Side-chain replacements in a minibinder against a Pseudoxanthomonas helix-turn-helix protein

A phenylalanine, presented on a helix with several arginines nearby, marks the binding site on the target, a helix-turn-helix protein from an unclassified Pseudoxanthomonas. The binder is a 68-residue minibinder that meets it with two helices. All structures and binding outcomes here are computational estimates, and none has been measured.

Target sequence: MADEREKFAQRLVHAMQQAGYEPRPIVLFHLFNAKYRGSSVTFQTVSRWLRGRALPEQDKLQVMADLLGVEPHALRFGVSARSRVAETRPPWPAGAGSRERQVVEAFLQLPPKKRELVGELVKALSDSA

Starting binder sequence: SNLTPEDRREVRENIREIRSGIAANKIKLALLKRFGDRGSPRTREDIRATERMIRNYERSLRIEEALL

The two are predicted to dock like this:
Amino acid sequence: MADEREKFAQRLVHAMQQAGYEPRPIVLFHLFNAKYRGSSVTFQTVSRWLRGRALPEQDKLQVMADLLGVEPHALRFGVSARSRVAETRPPWPAGAGSRERQVVEAFLQLPPKKRELVGELVKALSDSA
Amino acid sequence: SNLTPEDRREVRENIREIRSGIAANKIKLALLKRFGDRGSPRTREDIRATERMIRNYERSLRIEEALL
């Protein structure tokens, strides 16, 4: 049976997709820890959120809602007919992320052999600097 | 190890993902250091933030590796 944790994971996946992100743990891990000012969360913590095995504490929920351009209550509990007004306030335009974020995301989407080649290139450039 | 085969496979997958994240952030760091304006406070802040992110990834990597 779908439970509160599973429904949260589904909403989190959807919110990531609507914000233009691949809904993978590595992507959310990067985004969250780039924004969160508290102690960093581990990859395992983020993976559990996306797999429906845990719910975030309120401060972490707030950070995820902010970075994904959604209301925290909608992310945590979903939307109702009365909450449609919150959904009609669009998030910031897609693609508002930094160029560096886009580079990281593009690299992570490369096939393994291409990632290895790019890594070798960066190593060569860094060594020559 | 005390992990089930499924759990062990999941841990190994997480390790691969984290290593890719480390590589990606090292690329970002190299670009910032090579092409960024070192005199700019924003560029210096970006470098520090990227270094911090790499440390976060490396911490998570060690946690995952310890499960094996």

This phenylalanine, target Phe43, initially touches binder Asn14, Glu17 and Ile18 on helix 1 and Ser60 on helix 2. Each step makes replacements in the working design, the best binder so far, and is judged against it.

Step 1. The modelled interface after Ala24Phe/Arg34Glu is plausibly less stable. On helix 1, binder Ala24 rests against target Phe107 and Leu108, while binder Arg34 has no steady partner. The variant cannot be placed reliably. Crowding by the new ring is possible, but the two effects are not separated.

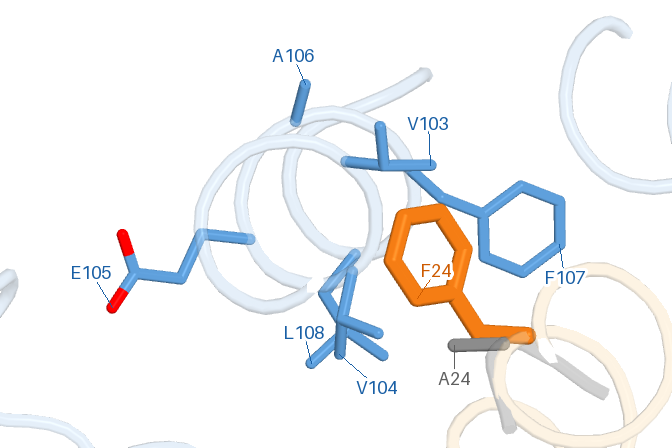
Ala24Phe overlaid on the earlier pose near target Phe107 and Leu108, with the old side chain gray, the new one orange and target residues blue. Here and below, any dashes link polar atoms that lie close in one sampled model; the text follows the consensus of the predictions, so the two can differ.

Step 2. Following Glu17Tyr, the target is predicted to be bound less well. Binder Glu17 forms a salt bridge with target Arg24 and lies against target Ile26 and Phe43. No dependable pose emerges with tyrosine, perhaps because a neutral ring cannot maintain the charge pair.

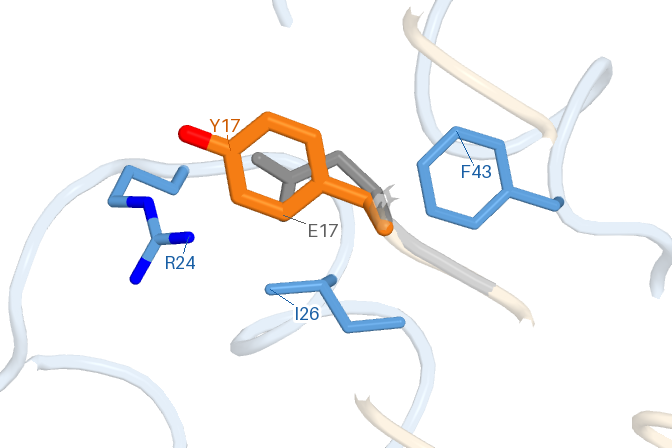
Glu17Tyr overlaid on the earlier pose, with target Arg24, Ile26 and Phe43.

Step 3. The Glu17Val/Arg59Thr variant is computed to bind less strongly, and its placement is uncertain. Binder Arg59, on helix 2, only grazes target Ser40 and Thr42. Losing the bridge to target Arg24 therefore seems the likelier cause, although threonine may contribute.

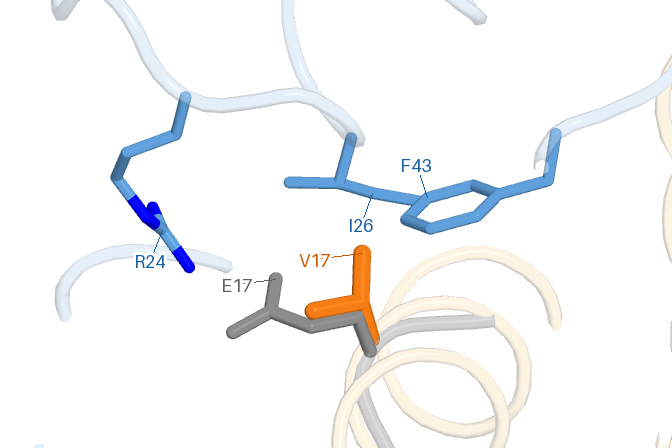
Glu17Val overlaid on the earlier pose, with target Arg24, Ile26 and Phe43.

Step 4. Met53Ile is predicted to be affinity-reducing. Binder Met53, on helix 2, contacts target His30, Asn33 and Ala34. The shorter, β-branched isoleucine may fit this patch poorly, though no trustworthy pose is available to show it.

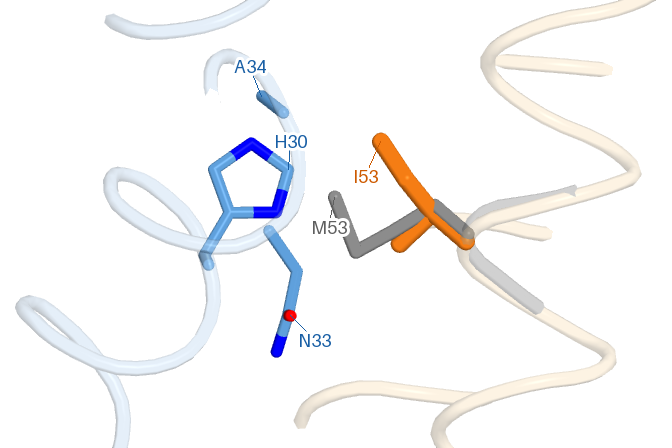
Met53Ile overlaid on the earlier pose, with target His30, Asn33 and Ala34.

Step 5. For Ile18Phe, the model indicates impaired binding. Binder Ile18 sits against target Phe43, and the variant has no well-defined arrangement on the target. A second ring may be too bulky here.

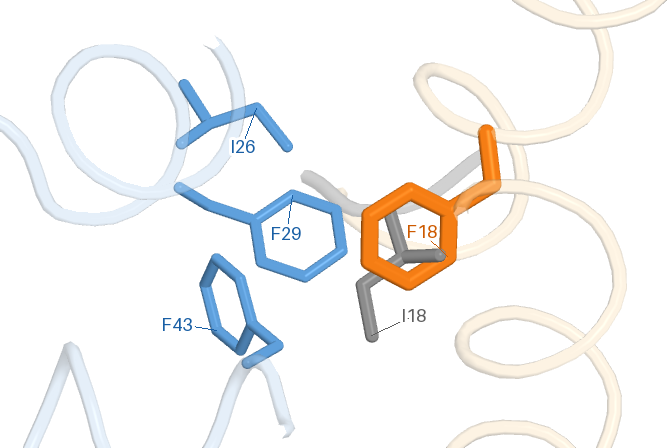
Ile18Phe with target Ile26, Phe29 and Phe43.

Step 6. After Glu17Leu/Ala23Leu, the computed interface is plausibly less stable, with no reliable pose. Binder position 17 again loses the charge that pairs with target Arg24, and binder Ala23, which touches target Phe107 from helix 1, gives way to a larger residue. Either could be responsible. The starting sequence remains the working design.

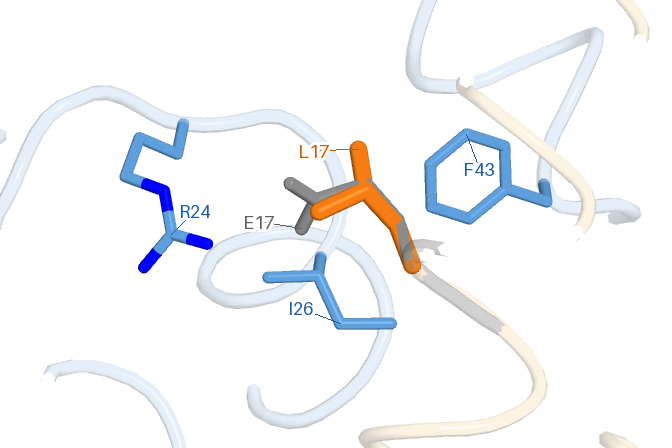
Glu17Leu overlaid on the earlier pose, with target Arg24, Ile26 and Phe43.

Step 7. Following Asn56Leu, the target is expected to be bound better. This helix 2 position trades a hydrogen bond to target Ser40 for packing against target Asn33 and Ser40, and binder Arg52 gains a hydrogen bond to the target Asn33 backbone. These gains apparently outweigh the contacts lost between binder Ala23 and Ile27 and target Phe107, and between binder Met53 and target Ala34. The replacement is carried forward.

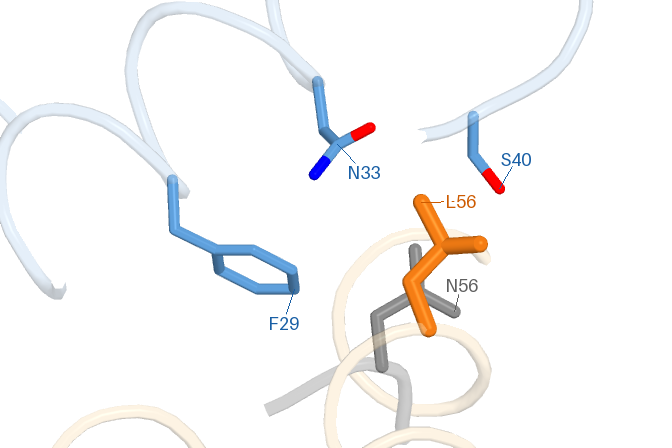
Asn56Leu with target Phe29, Asn33 and Ser40.

Step 8. The Ile18Leu/Tyr57Ala variant is predicted to bind more strongly, and both replacements are kept. Leucine preserves the contact with target Phe43. On helix 2, binder Tyr57 lies against target Ile26 and Phe29, whereas alanine scarcely reaches the latter. The pose shifts, and binder Met53 regains target Ala34. Removing the ring may let the helices settle differently, but this step cannot credit either replacement alone.

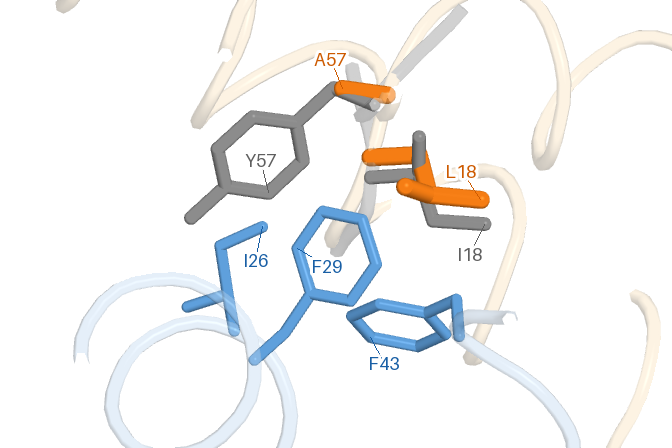
Ile18Leu/Tyr57Ala with target Ile26, Phe29 and Phe43, the old binder superposed on the new pose.

Step 9. For Met53Phe, the model indicates improved binding. Methionine touches target His30, Asn33 and Ala34, while phenylalanine meets target Phe29 and His30. Packing among aromatic rings may explain the gain, since the earlier isoleucine result suggests that hydrophobicity alone is insufficient. Phe53 joins the working design.

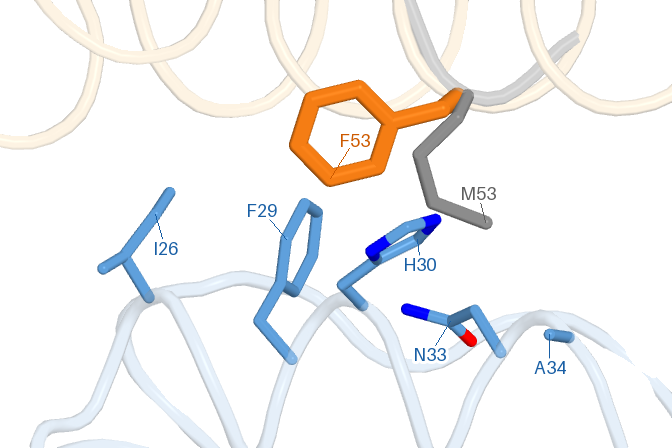
Met53Phe with target Ile26, Phe29, His30, Asn33 and Ala34.

Step 10. Glu10Lys/Asn14Asp is predicted to be strongly affinity-reducing. On helix 1, binder position 10 still touches target Arg51, but its salt bridge to target Arg53 becomes a close approach of positive charges. Binder Asp14 keeps the contact with target Phe43 and turns a hydrogen bond to target Arg51 into a salt bridge, while binder Ser60 loses its packing against target Phe43. Repulsion at the lysine probably dominates.

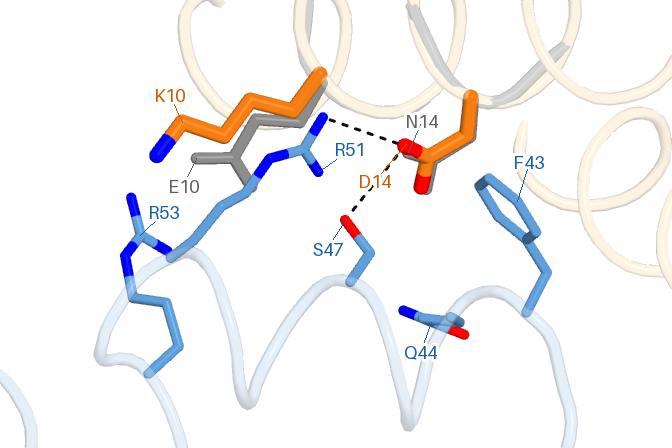
Glu10Lys/Asn14Asp with target Phe43, Arg51 and Arg53, the old binder superposed on the new pose.

Step 11. The modelled interface after Asn14Tyr is plausibly far less stable. Binder Asn14 touches target Phe43 and hydrogen-bonds to target Arg51. The variant finds no convincing pose, suggesting that tyrosine is too large for this space.

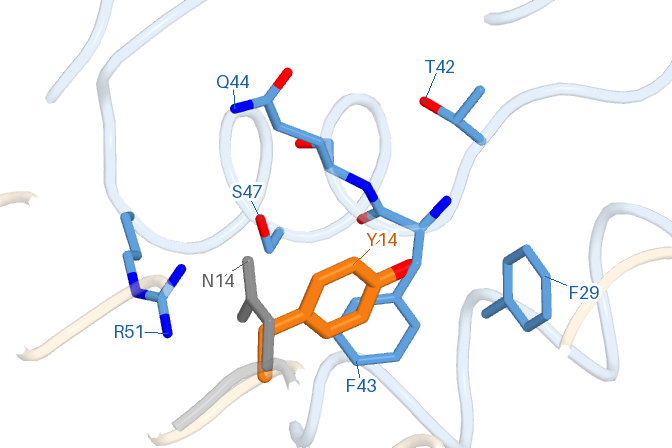
Asn14Tyr overlaid on the earlier pose, with target Phe43, Ser47 and Arg51.

Step 12. Following Glu10Met, the target is predicted to be bound about as well as before. Methionine retains packing against target Arg51 but loses the bridge to target Arg53, and binder Asn14 switches its hydrogen bond from target Arg51 to Ser47. An acid at binder position 10 thus appears dispensable, but the working design keeps glutamate.

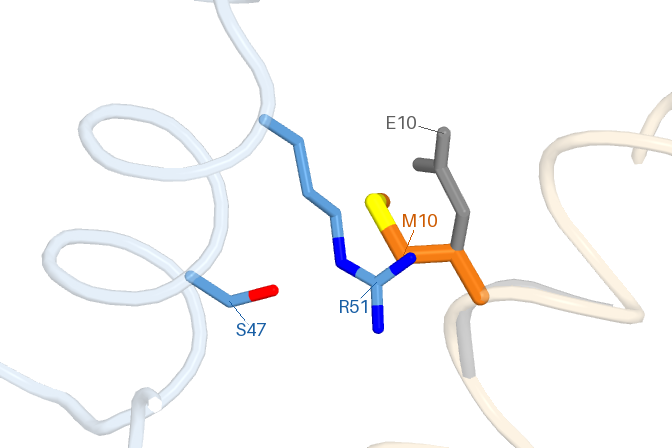
Glu10Met with target Ser47 and Arg51, the old binder superposed on the new pose.

Step 13. The Leu56Glu/Glu64Leu variant is computed to bind far less strongly and cannot be positioned with confidence. Binder Leu56 rests on target Asn33 and Ser40, whereas binder Glu64, further along helix 2, only brushes target Phe43 and Gln44. Putting a charge in place of the packed leucine is the more likely cost, though it is not tested alone.

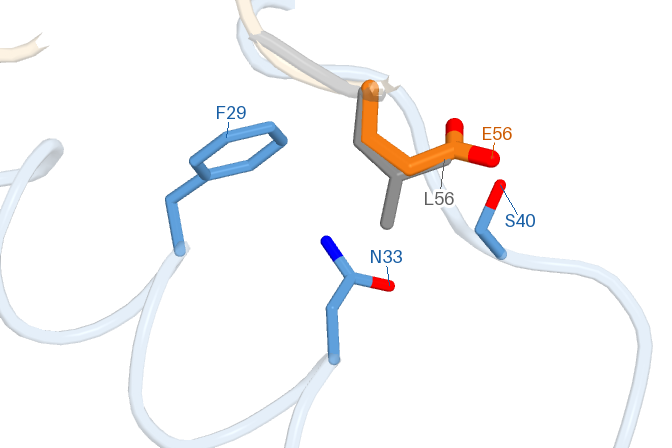
Leu56Glu overlaid on the earlier pose, with target Phe29, Asn33 and Ser40.

Step 14. Glu64Asp is predicted to be affinity-reducing. The pose shifts, and a marginal contact becomes packing and a hydrogen bond with target Gln44. Binder Ile63 and the Ser60 backbone also engage that glutamine, and binder Asn14 gains a hydrogen bond to target Ser47. These added contacts do not explain the decline.

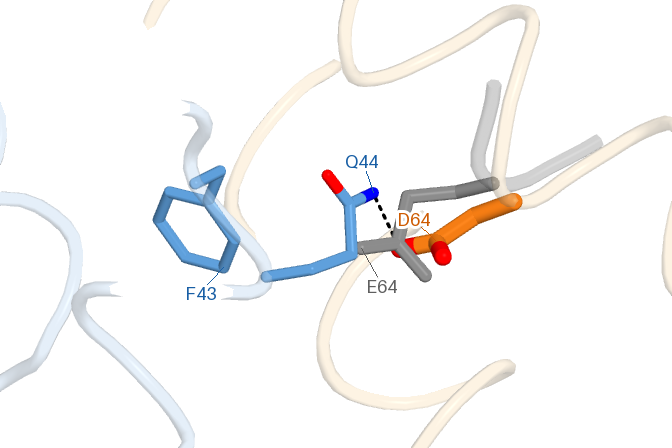
Glu64Asp with target Phe43 and Gln44.

Step 15. For Leu18Ile, the model indicates impaired binding. Both isomers touch target Phe43, but with isoleucine the pose moves and binder Asp7 loses a salt bridge to target Arg53. This reversal isolates part of step 8 and supports keeping leucine, whose branching may seat helix 1 better.

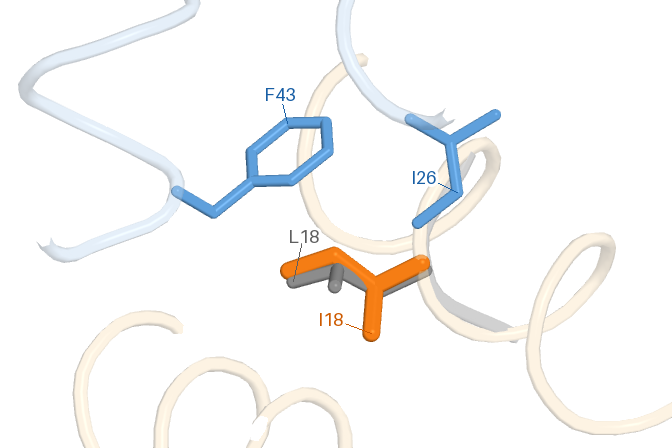
Leu18Ile with target Ile26 and Phe43, the old binder superposed on the new pose.

Step 16. After Glu10Asp/Asn14Asp, the computed interface is plausibly more stable, and both replacements are kept. Binder Asp10 bridges to target Arg51 as well as Arg53. Binder Asp14 stays against target Phe43, pairs with Arg51 and hydrogen-bonds to Ser47. Binder Glu64 engages target Gln44, although binder Asp7 loses its bridge. This variant differs from that of step 10 only at position 10, so aspartate there is clearly favored over lysine, probably for its charge. The separate contribution of Asp14 is unknown.

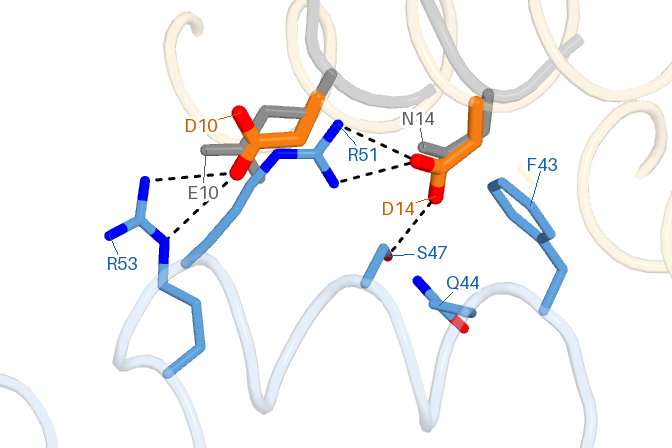
Glu10Asp/Asn14Asp with target Phe43, Ser47, Arg51 and Arg53.

The best design overall carries Glu10Asp/Asn14Asp/Ile18Leu/Met53Phe/Asn56Leu/Tyr57Ala. It has a confidently modelled interface and is predicted to bind far better than the starting design.

Final binder sequence: SNLTPEDRRDVREDIRELRSGIAANKIKLALLKRFGDRGSPRTREDIRATERFIRLAERSLRIEEALL

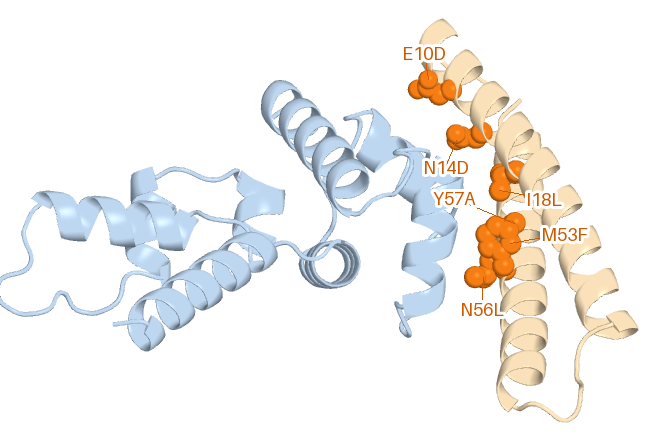
The whole final complex, with the target pale blue, the binder pale orange and side chains that differ from the start as orange spheres.

The predictions favor a binder that surrounds target Phe43 with moderately sized side chains and offers acids to the nearby arginines. On helix 1, this means Asp10 and Asp14, supported by Glu6 and Glu13, facing target Arg51 and Arg53, although methionine is tolerated at position 10. Binder Glu17 pairs with target Arg24, and binder Leu18 is preferred against target Phe43.

On helix 2, the predictions favor an aromatic ring at position 53 against target Ile26, Phe29 and His30, and leucine at 56 against target Asn33 and Ser40. Binder Arg52, Ser60 and Glu64 supply hydrogen bonds to the target backbone, and alanine is accommodated at 57. The models disfavor lysine at binder position 10, bulky rings at 14 or 18, loss of the acid at 17, isoleucine at 18 or 53, aspartate at 64 and, less certainly, a charge at 56.